# Nanobody side chains against a YlxR family protein

The target is a YlxR family protein from unclassified Schaalia, and the binder is a nanobody, a single antibody domain of 121 residues. The structures are models, and every statement about binding comes from a computed judgement of the interface, not from an experiment.

Target sequence: MPHSQRSELPAPSRDETQMRTCVGCGTRARRDSLIRLVLVPPGVLQVDPDRQRPGRGTWVHADAVCISRARQRRGFQRSLRMAPIIEDSVWDQLGDLAQEATHDASTNRVMEAGWKPMGTR

Starting binder sequence: QVQLQESGGGVVGPGGSLRLACAFSGRISDILRIAWFRQTPGEERDFVAAINLYLGTTSYGDFVEGRFTITRDNAKNTVNLQMNFLKPEDTADYYCAAILFGSPPGQVNYWGQGTQVTVSS

Predicted starting complex, target first:
Amino acid sequence: MPHSQRSELPAPSRDETQMRTCVGCGTRARRDSLIRLVLVPPGVLQVDPDRQRPGRGTWVHADAVCISRARQRRGFQRSLRMAPIIEDSVWDQLGDLAQEATHDASTNRVMEAGWKPMGTR
Amino acid sequence: QVQLQESGGGVVGPGGSLRLACAFSGRISDILRIAWFRQTPGEERDFVAAINLYLGTTSYGDFVEGRFTITRDNAKNTVNLQMNFLKPEDTADYYCAAILFGSPPGQVNYWGQGTQVTVSS
């Protein structure tokens, strides 16, 4: 019987063009594992779901601690070297994404069982 | 606000394959998840699959049994449902759905018009 070994082998070589720094924790991570926010005229910060909108970008984990640190330590402002307009709806969106990230497949099944249409129009 | 258009439905024999597409437009940044539901006459809509547009996480209804795959095409603002090993019981109208940030759990905010899938010998 194998010794409860887990696959903790290092990942293959990282492509640095695909790496970004989370402004919450300061850790480098693959861009596809982070939330991107983008500056849009006239200096408003918006969440960028496809990570490809033109404009200056900044990155944070979908994690409540990282998001809280980014807010408390002005992480987006430091990353962008300016003070963007950050509407409350952006913080709400980030909170929603952090909540989504904490659910696993088993809890997803329960929540999906409760899905109901609330208007077919 | 948000517009959804399904395509790719049709008639196929048992064991066959179809690929459905959902093109979404409008206030795309408001969309948290895109989902597929299906409905047979006289029954409620059944959950088929969903994808989170920011995190890339996916979920599937139990009846899918690994036969369907939901993916996103960022270049075209399209979510695809690849359906393999189709069975007669998969015959239904298939609807694309958008779930927005801030919606109550289980609420679909927008529906497409549907695309018919028929599996018959």
């Amino acid at each position: 019987m194998p010794h409860s070994q887990r696959s903790e082998l290092p990942a293959p070589s990282r492509d640095e063009t695909q790496m970004r720094t989370c402004v919450g924790c300061g850790t480098r991570a693959r861009r596809d594992s982070l939330i991107r926010l983008v500056l849009v005229p006239p200096g408003v910060l918006q969440v960028d779901p496809d990570r490809q909108r033109p404009g200056r970008g900044t990155w944070v984990h979908a994690d409540a601690v990282c998001i809280s640190r980014a807010r408390q330590r002005r992480g987006f402002q430091r990353s962008l070297r300016m003070a963007p307009i950050i509407e409350d709806s952006v913080w709400d969106q980030l909170g929603d994404l952090a909540q989504e990230a904490t659910h696993d497949a088993s809890t997803n099944r329960v929540m999906e069982a409760g899905w109901k249409p609330m208007g077919t129009r | 606000q948000v517009q959804l258009q399904e395509s790719g439905g049709g008639v196929v024999g048992p064991g066959g394959s179809l690929r459905l597409a959902c093109a979404f437009s409008g206030r795309i940044s408001d969309i948290l998840r895109i989902a597929w539901f299906r409905q047979t006459p006289g029954e409620e809509r059944d959950f088929v699959a969903a994808i989170n547009l920011y995190l890339g996480t996916t979920s599937y209804g139990d009846f899918v049994e690994g036969r369907f795959t939901i993916t996103r095409d960022n270049a075209k603002n399209t979510v695809n449902l690849q359906m393999n090993f189709l069975k007669p019981e998969d015959t239904a109208d298939y609807y694309c759905a958008a779930i927005l940030f801030g919606s109550p759990p289980g609420q679909v905010n927008y529906w497409g018009q549907g695309t018919q899938v028929t599996v018959s010998s």

Numbering runs sequentially along each chain, not by an antibody scheme. Each trial changes the parent, the best design so far, and its mutations are carried forward only if the design is predicted to beat that parent.

In the starting model, the binder lies against a target surface rich in acidic residues. In CDR1, binder Arg33 forms a salt bridge with target Glu100. In CDR2, Tyr54 packs against target Val47, Pro49 and Leu97, while Leu55 rests on Glu100 and Ala101. In CDR3, Phe101 sits against target Gln93, Asp96 and Leu97. Target Trp115 is a second center of contact, touched by binder Ala35, Phe37, Phe47, Ala50 and Ile99.

## Trial 1: Arg33 to Lys

The mutation is in CDR1, where the parent's Arg33 forms a salt bridge with target Glu100. Lys is also positively charged, but its end group is smaller.

The modelled interaction gets stronger, and Lys33 joins the parent. It keeps the salt bridge and also packs against Glu100, while binder Thr57 now reaches target Asp104. The site evidently accepts either positive charge, but contacts this similar do not really explain the gain.

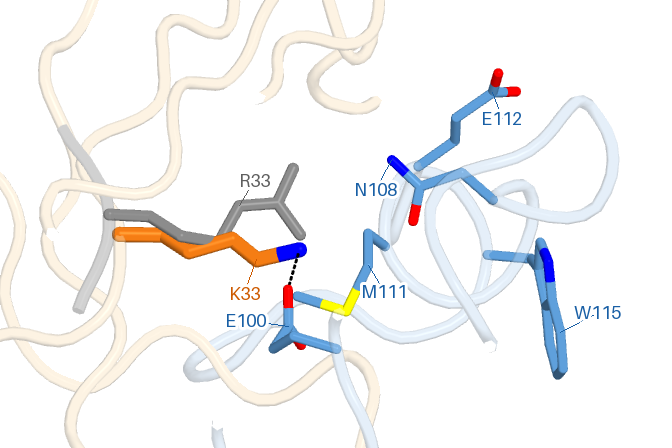
Arg33 to Lys, with the old side chain gray, the new one orange and target residues, including Glu100 and Trp115, blue. Each close-up shows one of several predicted models, with close polar atoms joined by dashes; the text counts only contacts that most of the models share.

## Trial 2: Leu55 to Phe, Ser59 to His, Pro105 to Arg

In CDR2, Leu55 packs on target Leu97, Glu100 and Ala101, and Ser59 only grazes Asn108. In CDR3, Pro105 rests on target Val110.

The three mutations together are predicted to weaken binding greatly, so the parent stays. The model finds no dependable placement for this variant, which leaves no new contacts to interpret. Nor can the loss be assigned to any one of the three.

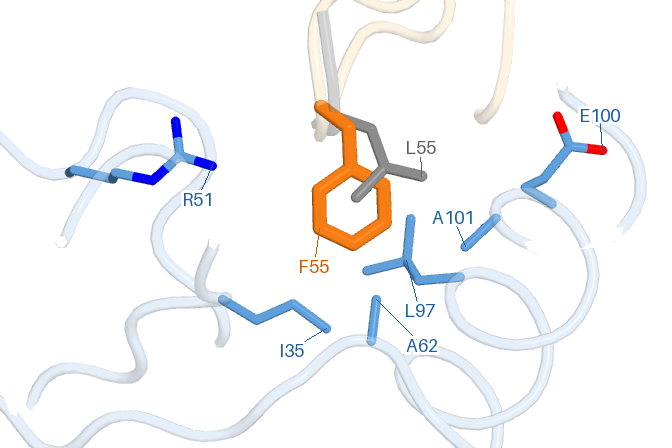
Leu55 to Phe, laid onto the earlier design's pose, near target Leu97, Glu100 and Ala101.

## Trial 3: Ile34 to Leu, Ile99 to Asn, Pro105 to Arg

Ile34, in CDR1, has no steady contact with the target. In CDR3, Ile99 packs on target Met111 and Pro105 on Val110.

This combination is computed to be favorable and becomes the new parent. Arg105 forms a salt bridge with target Glu100 and both packs on and hydrogen-bonds to His103. Asn99 moves from Met111 to Trp115, which Lys33 and Ala35 now touch too. Leu34 still touches nothing steadily. Arg105's positive charge probably suits the acidic Glu100, though the trial does not separate its share from the others'.

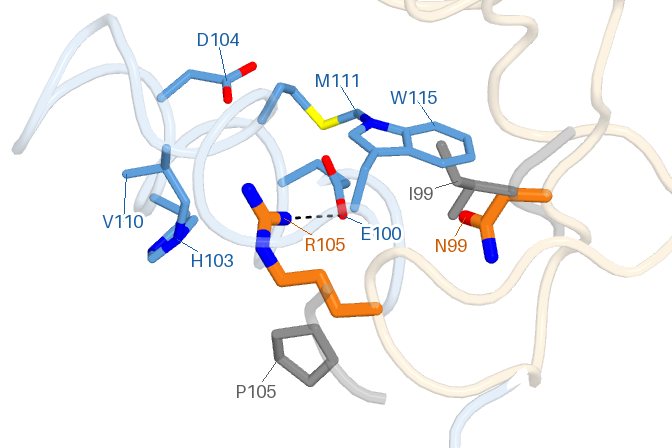
Pro105 to Arg and Ile99 to Asn, near target Glu100, His103, Val110 and Trp115.

## Trial 4: Leu55 to Phe, Ser59 to His

Both mutations are in CDR2. Leu55 packs on target Leu97, Glu100 and Ala101, and Ser59 now touches Met111.

Predicted affinity is lower, and the parent is kept. The pose shifts: Phe55 leaves Glu100 and Ala101 for Ser33, Leu34 and Ala62, while His59 stays on Met111. Binder Tyr54 gains Ile35 and a side-chain hydrogen bond to the backbone of Arg36 but loses Val47, and Phe47 loses Glu112. With gains and losses so mixed, the contacts do not settle why the result is worse.

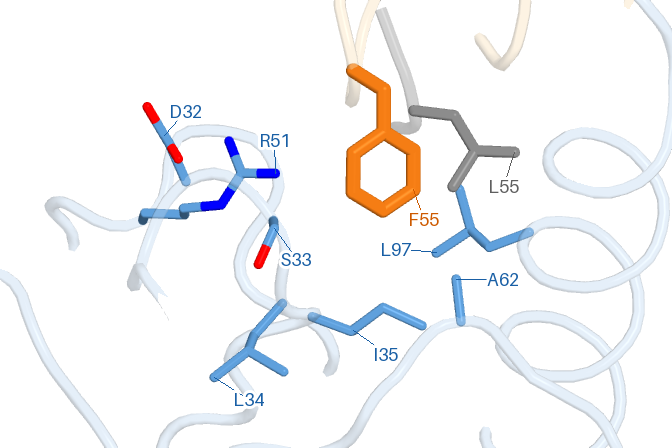
Leu55 to Phe, near target Ser33, Leu34, Ala62 and Leu97.

## Trial 5: Ser59 to Ile, Phe101 to Ile

Ser59 packs on target Met111. Phe101, in CDR3, fills a spot beside target Gln93, Asp96 and Leu97.

The modelled interaction gets much weaker, and the parent is unchanged. No trustworthy pose emerges. Ile101 is still nonpolar but lacks an aromatic ring, which may matter here, though Ile59 could share the blame.

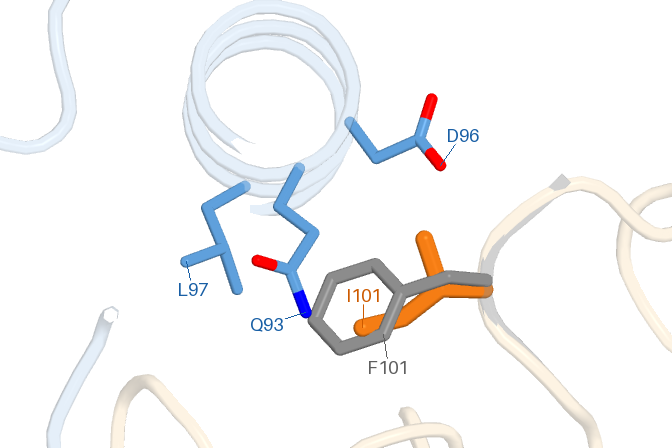
Phe101 to Ile, laid onto the earlier design's pose, near target Gln93, Asp96 and Leu97.

## Trial 6: Asn99 to Phe, Phe101 to His

Both positions are in CDR3. Asn99 packs on target Trp115, and Phe101 on Gln93, Asp96 and Leu97.

The pair is computed to be very unfavorable, so nothing is carried forward. Again the model cannot place the binder reliably. His101 keeps a ring but is more polar than Phe, a plausible handicap beside Leu97. The effect of Phe99 cannot be separated from it.

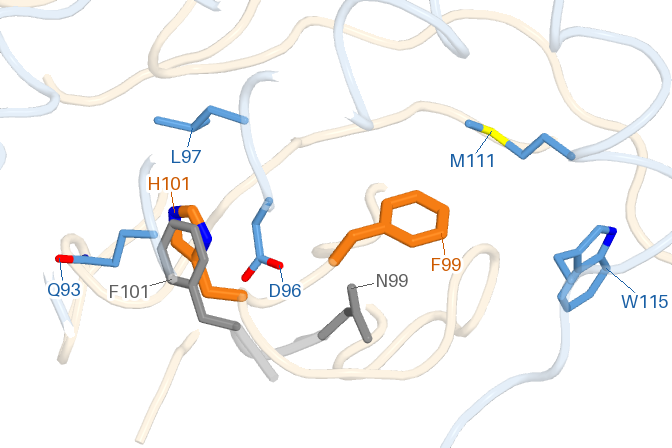
Phe101 to His and Asn99 to Phe, near target Asp96, Leu97, Met111 and Trp115.

## Trial 7: Leu55 to Ile, Phe101 to Tyr

Leu55 still packs on target Leu97, Glu100 and Ala101, and Phe101 on Gln93, Asp96 and Leu97. Both are mild mutations: Ile is an isomer of Leu, and Tyr is Phe plus a hydroxyl.

Even so, binding is predicted to weaken greatly, and the parent stands. With no reliable pose, the cause stays open; one possibility is that the added hydroxyl fits poorly where Phe101 sits.

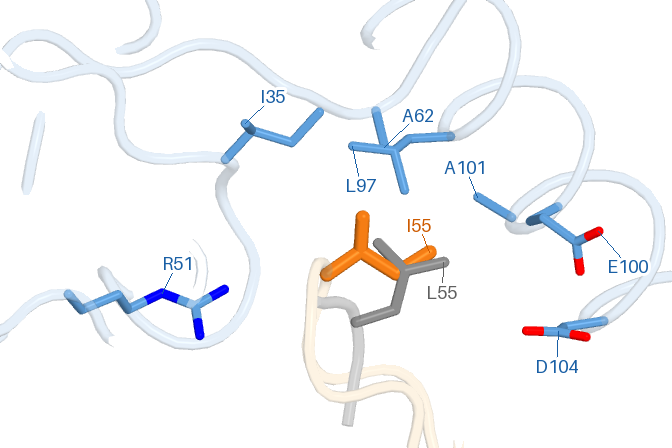
Leu55 to Ile, near target Leu97, Glu100, Ala101 and Asp104.

## Trial 8: Ser59 to His, Gln107 to Arg

Ser59 packs on target Met111. Gln107, in CDR3, has only a glancing contact with Trp115.

The pair is predicted to strengthen binding, and both mutations enter the parent. His59 packs on target Asp104 and Glu112, whereas Arg107 finds no steady partner. His can carry a positive charge, which may suit two acidic neighbors, but the trial does not isolate it from Arg107.

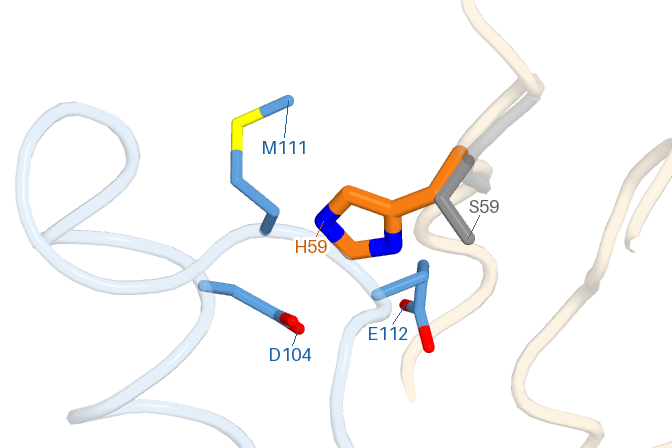
Ser59 to His, near target Asp104, Met111 and Glu112.

## Trial 9: Asn52 to Gly, Val108 to Ile

Asn52, in CDR2, brushes target Leu97 and Glu100. Val108, in CDR3, packs on Trp115.

Predicted affinity is far lower, and the parent remains. Gly52 makes a backbone hydrogen bond to target Glu100, but the pose shifts. Ile108 only skims Trp115, and binder Phe47 loses both Trp115 and Glu112. The weaker hold on Trp115 is a likely contributor.

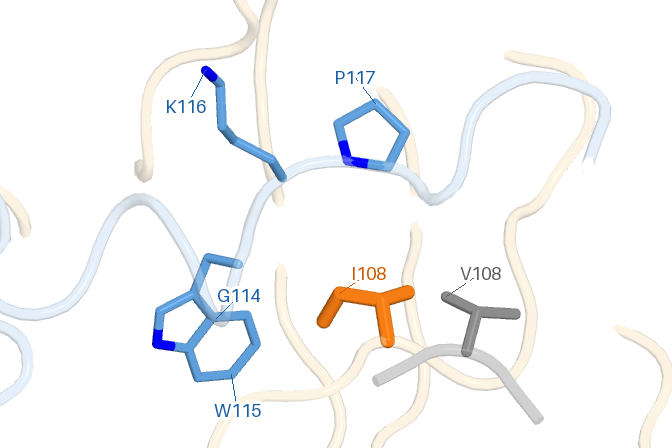
Val108 to Ile, near target Gly114, Trp115, Lys116 and Pro117.

## Trial 10: Leu55 to Arg

This single mutation replaces a nonpolar side chain that packs on target Leu97, Glu100 and Ala101 with a long, positively charged one.

The modelled interaction becomes much weaker, and Leu55 is retained. Arg55 does form a salt bridge with target Asp104, but of the old contacts it keeps only Ala101. The new charge pair probably does not make up for the lost packing.

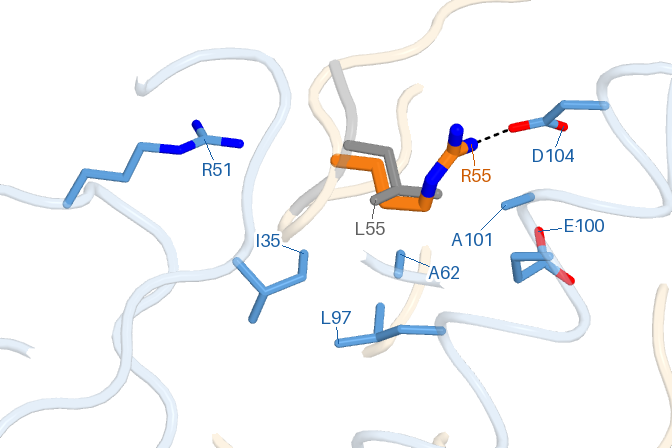
Leu55 to Arg, near target Leu97, Glu100, Ala101 and Asp104.

## Trial 11: Asn52 to Lys

Asn52 still only brushes target Leu97 and Glu100. Lys brings a positive charge within reach of acidic residues.

The mutation is computed to be strongly unfavorable by itself, and the parent does not change. Yet Lys52 forms salt bridges with target Glu100 and Asp104, and its side chain hydrogen-bonds to the backbone of Glu100. The only listed loss is binder Asn74's contact with Asp50. These contacts do not explain the result.

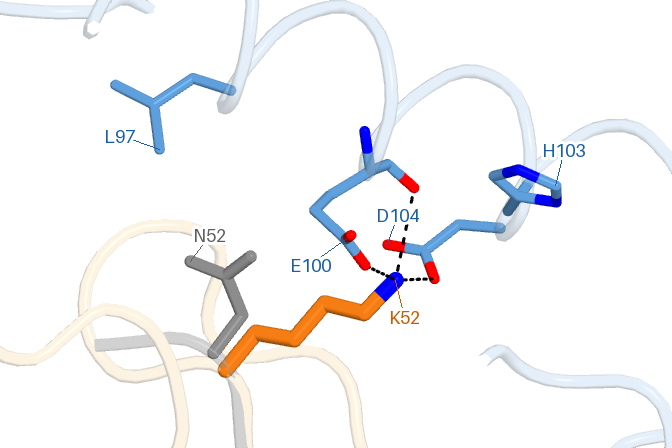
Asn52 to Lys, near target Leu97, Glu100, His103 and Asp104.

## Trial 12: Gly102 to Leu, Arg105 to Pro

Both mutations are in CDR3. Gly102 makes a backbone hydrogen bond to target Asp96, and Arg105 has its salt bridge with Glu100 and packs on His103.

Binding is predicted to be far weaker, so the parent is kept. Leu102 preserves the backbone bond and adds contact with Asp92, but Pro105 merely skims Gly114. Losing Arg105's charge opposite Glu100 is a reasonable suspect, though Leu102 may also contribute.

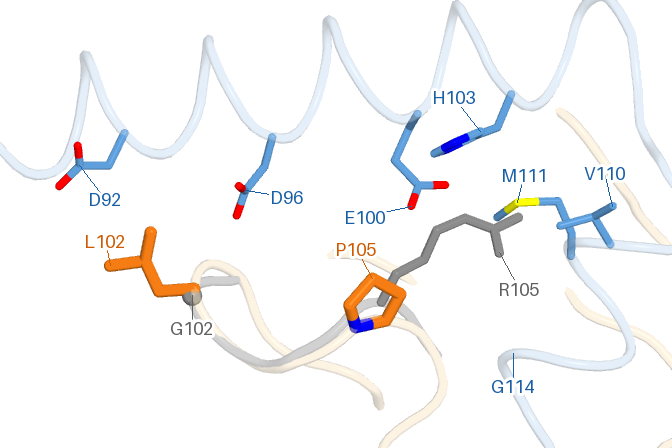
Arg105 to Pro and Gly102 to Leu, near target Asp92, Asp96, Glu100 and His103.

## Trial 13: Leu34 to Ile, His59 to Ser

These mutations restore the starting residues at two positions. Leu34 has no steady target contact, while His59 packs on target Asp104 and Glu112.

Predicted affinity drops, and the parent holds its place. Ser59 only grazes Asn108, and Ile34 again touches nothing steadily. The pose shifts, and binder Ala35, Phe47 and Asn99 all lose Trp115. Ser is probably too small to replace the contacts His59 made.

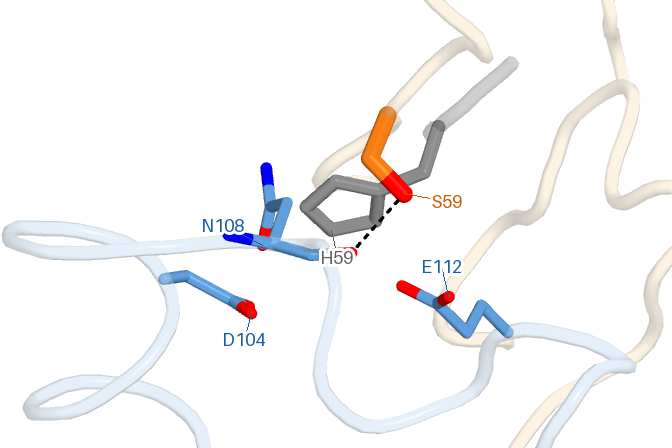
His59 to Ser, near target Asp104, Asn108 and Glu112.

## Trial 14: His59 to Asp, Gly102 to Asp, Gly106 to Ala

His59 packs on target Asp104 and Glu112, Gly102 makes its backbone hydrogen bond to Asp96, and Gly106 grazes Gly114, Trp115 and Lys116.

The trio is computed to be very unfavorable, and the parent is untouched. No reliable pose is found. Two of the mutations put negative charge near acidic target residues, so repulsion is a likely factor.

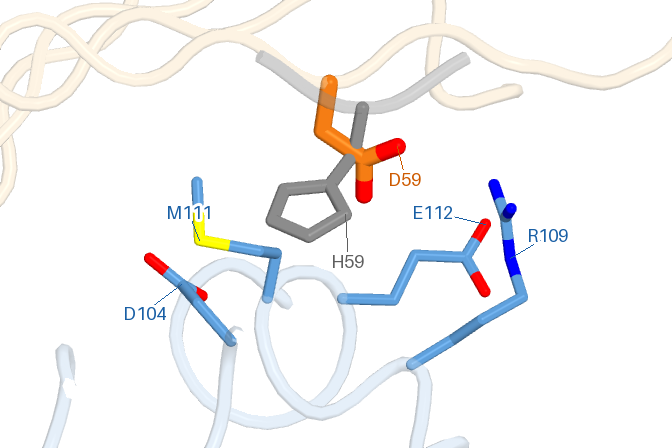
His59 to Asp, near target Asp104, Arg109, Met111 and Glu112.

## Trial 15: Leu53 to Met, Phe101 to Thr

Leu53, in CDR2, has slight contact with target Pro49. Phe101 packs on Gln93, Asp96 and Leu97.

The modelled interaction weakens severely, leaving the parent in place. The binder again lacks a dependable pose. Thr101 is small and has no ring, so it probably cannot fill the space Phe occupied, although Met53 changed alongside it.

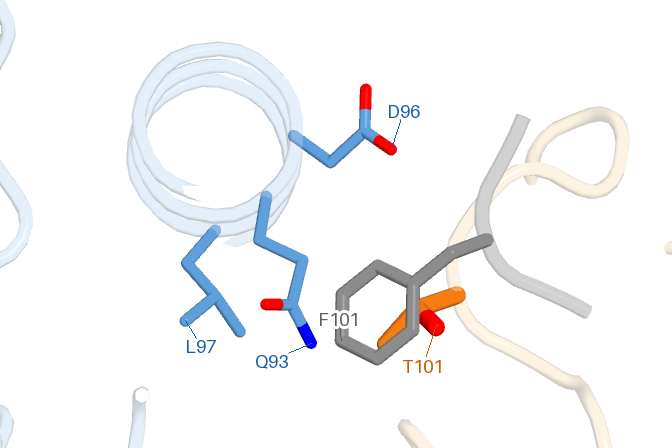
Phe101 to Thr, near target Gln93, Asp96 and Leu97.

## Trial 16: Tyr54 to Met, Thr57 to Glu, Arg105 to Glu

In CDR2, Tyr54 packs on target Val47, Pro49 and Leu97, and its backbone hydrogen-bonds to Arg51; Thr57 packs on and hydrogen-bonds to Asp104. In CDR3, Arg105 pairs with Glu100.

Predicted affinity falls far below the parent's, which survives. The model offers no reliable arrangement. Glu57 and Glu105 would place negative charge where the parent meets acidic residues, a probable source of repulsion; the effect of Met54 remains unknown.

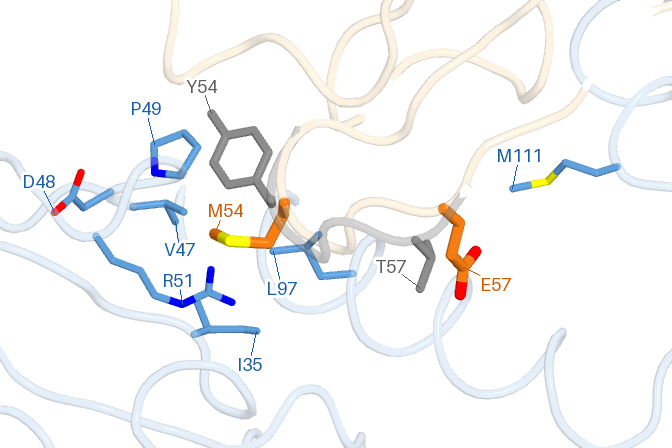
Tyr54 to Met and Thr57 to Glu, near target Val47, Pro49, Arg51 and Leu97.

## Trial 17: Leu55 to Val, Thr57 to Leu

Leu55 packs on target Leu97, Glu100 and Ala101, and Thr57 packs on and hydrogen-bonds to Asp104.

This pair is predicted to weaken binding greatly, and the parent stays. There is no trustworthy pose to examine. Leu57 cannot supply a side-chain hydrogen bond to Asp104, which may be part of the problem, as may the shorter Val55.

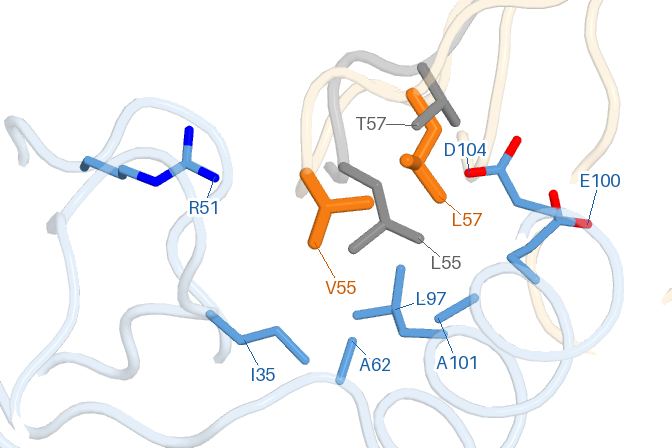
Leu55 to Val and Thr57 to Leu, near target Leu97, Glu100, Ala101 and Asp104.

## Trial 18: Asn52 to Lys, Leu55 to Phe

Both mutations are in CDR2. Asn52 brushes target Leu97 and Glu100, and Leu55 packs on Leu97, Glu100 and Ala101. Each new residue has been tried before, Lys52 alone and Phe55 in other company.

Together they are predicted to strengthen binding, and both join the parent. Lys52 makes the same salt bridges with target Glu100 and Asp104 as it did alone. Phe55 packs on Ser33, Leu34, Ile35 and Ala62, and the side chain of Tyr54 hydrogen-bonds to the backbones of Arg36 and Asp48. Perhaps Phe55 finds its own nonpolar patch while Lys52 serves the acids, but the gain belongs to the pair.

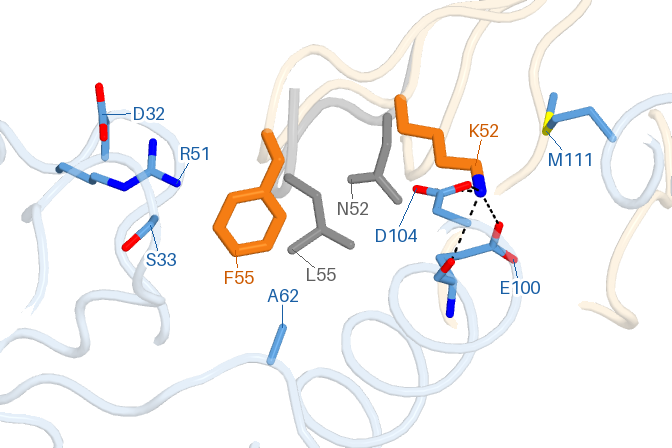
Asn52 to Lys and Leu55 to Phe, near target Ser33, Ala62, Glu100 and Asp104.

## The final design

The design from Trial 18 is the overall best, and its predicted binding is far stronger than the starting design's. It differs from the start at eight positions: Lys33, Leu34, Lys52, Phe55, His59, Asn99, Arg105 and Arg107.

Final binder sequence: QVQLQESGGGVVGPGGSLRLACAFSGRISDILKLAWFRQTPGEERDFVAAIKLYFGTTHYGDFVEGRFTITRDNAKNTVNLQMNFLKPEDTADYYCAANLFGSPRGRVNYWGQGTQVTVSS

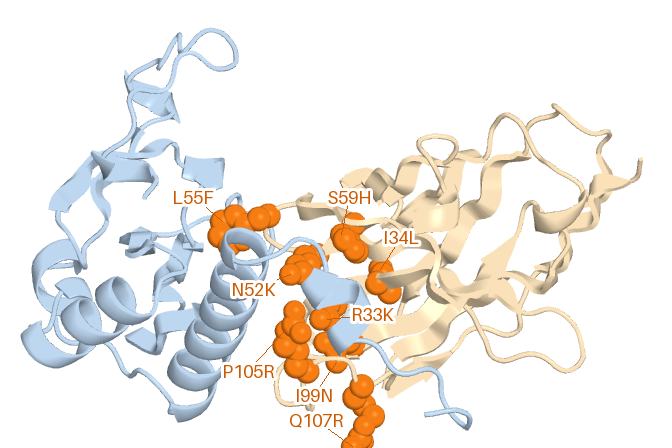
The whole final complex, with the target pale blue, the binder pale orange and the changed side chains as orange spheres.

## What this target wants from a binder

The predictions favor positive charge facing target Glu100 and Asp104. Lys33 and Arg105 supply it at Glu100, and Lys52 reaches both acids, but Lys52 is favored only together with Phe55. His59 suits the neighborhood of Asp104 and Glu112 better than Ser does, although each comparison included a second mutation. Acidic side chains at positions 57, 59, 102 and 105 are best avoided: every combination containing them fares badly.

Aromatic and nonpolar side chains serve the rest of the surface. Phe101 is best left alone beside Leu97, since Ile, His, Tyr and Thr all appear in much weaker designs, though never as the only change. Position 55 wants a nonpolar residue. Arg alone is clearly unfavorable there, Ile and Val fail in company, and Phe depends on its partners. Tyr54 joins packing with hydrogen bonds and is worth keeping.

Trp115 is met by Ala35, Phe37, Phe47, Asn99 and Val108, and designs that loosen this group tend to score worse in prediction. The broadest lesson is about context: a new salt bridge does not guarantee a better design, and a mutation that fails in one setting may succeed in another.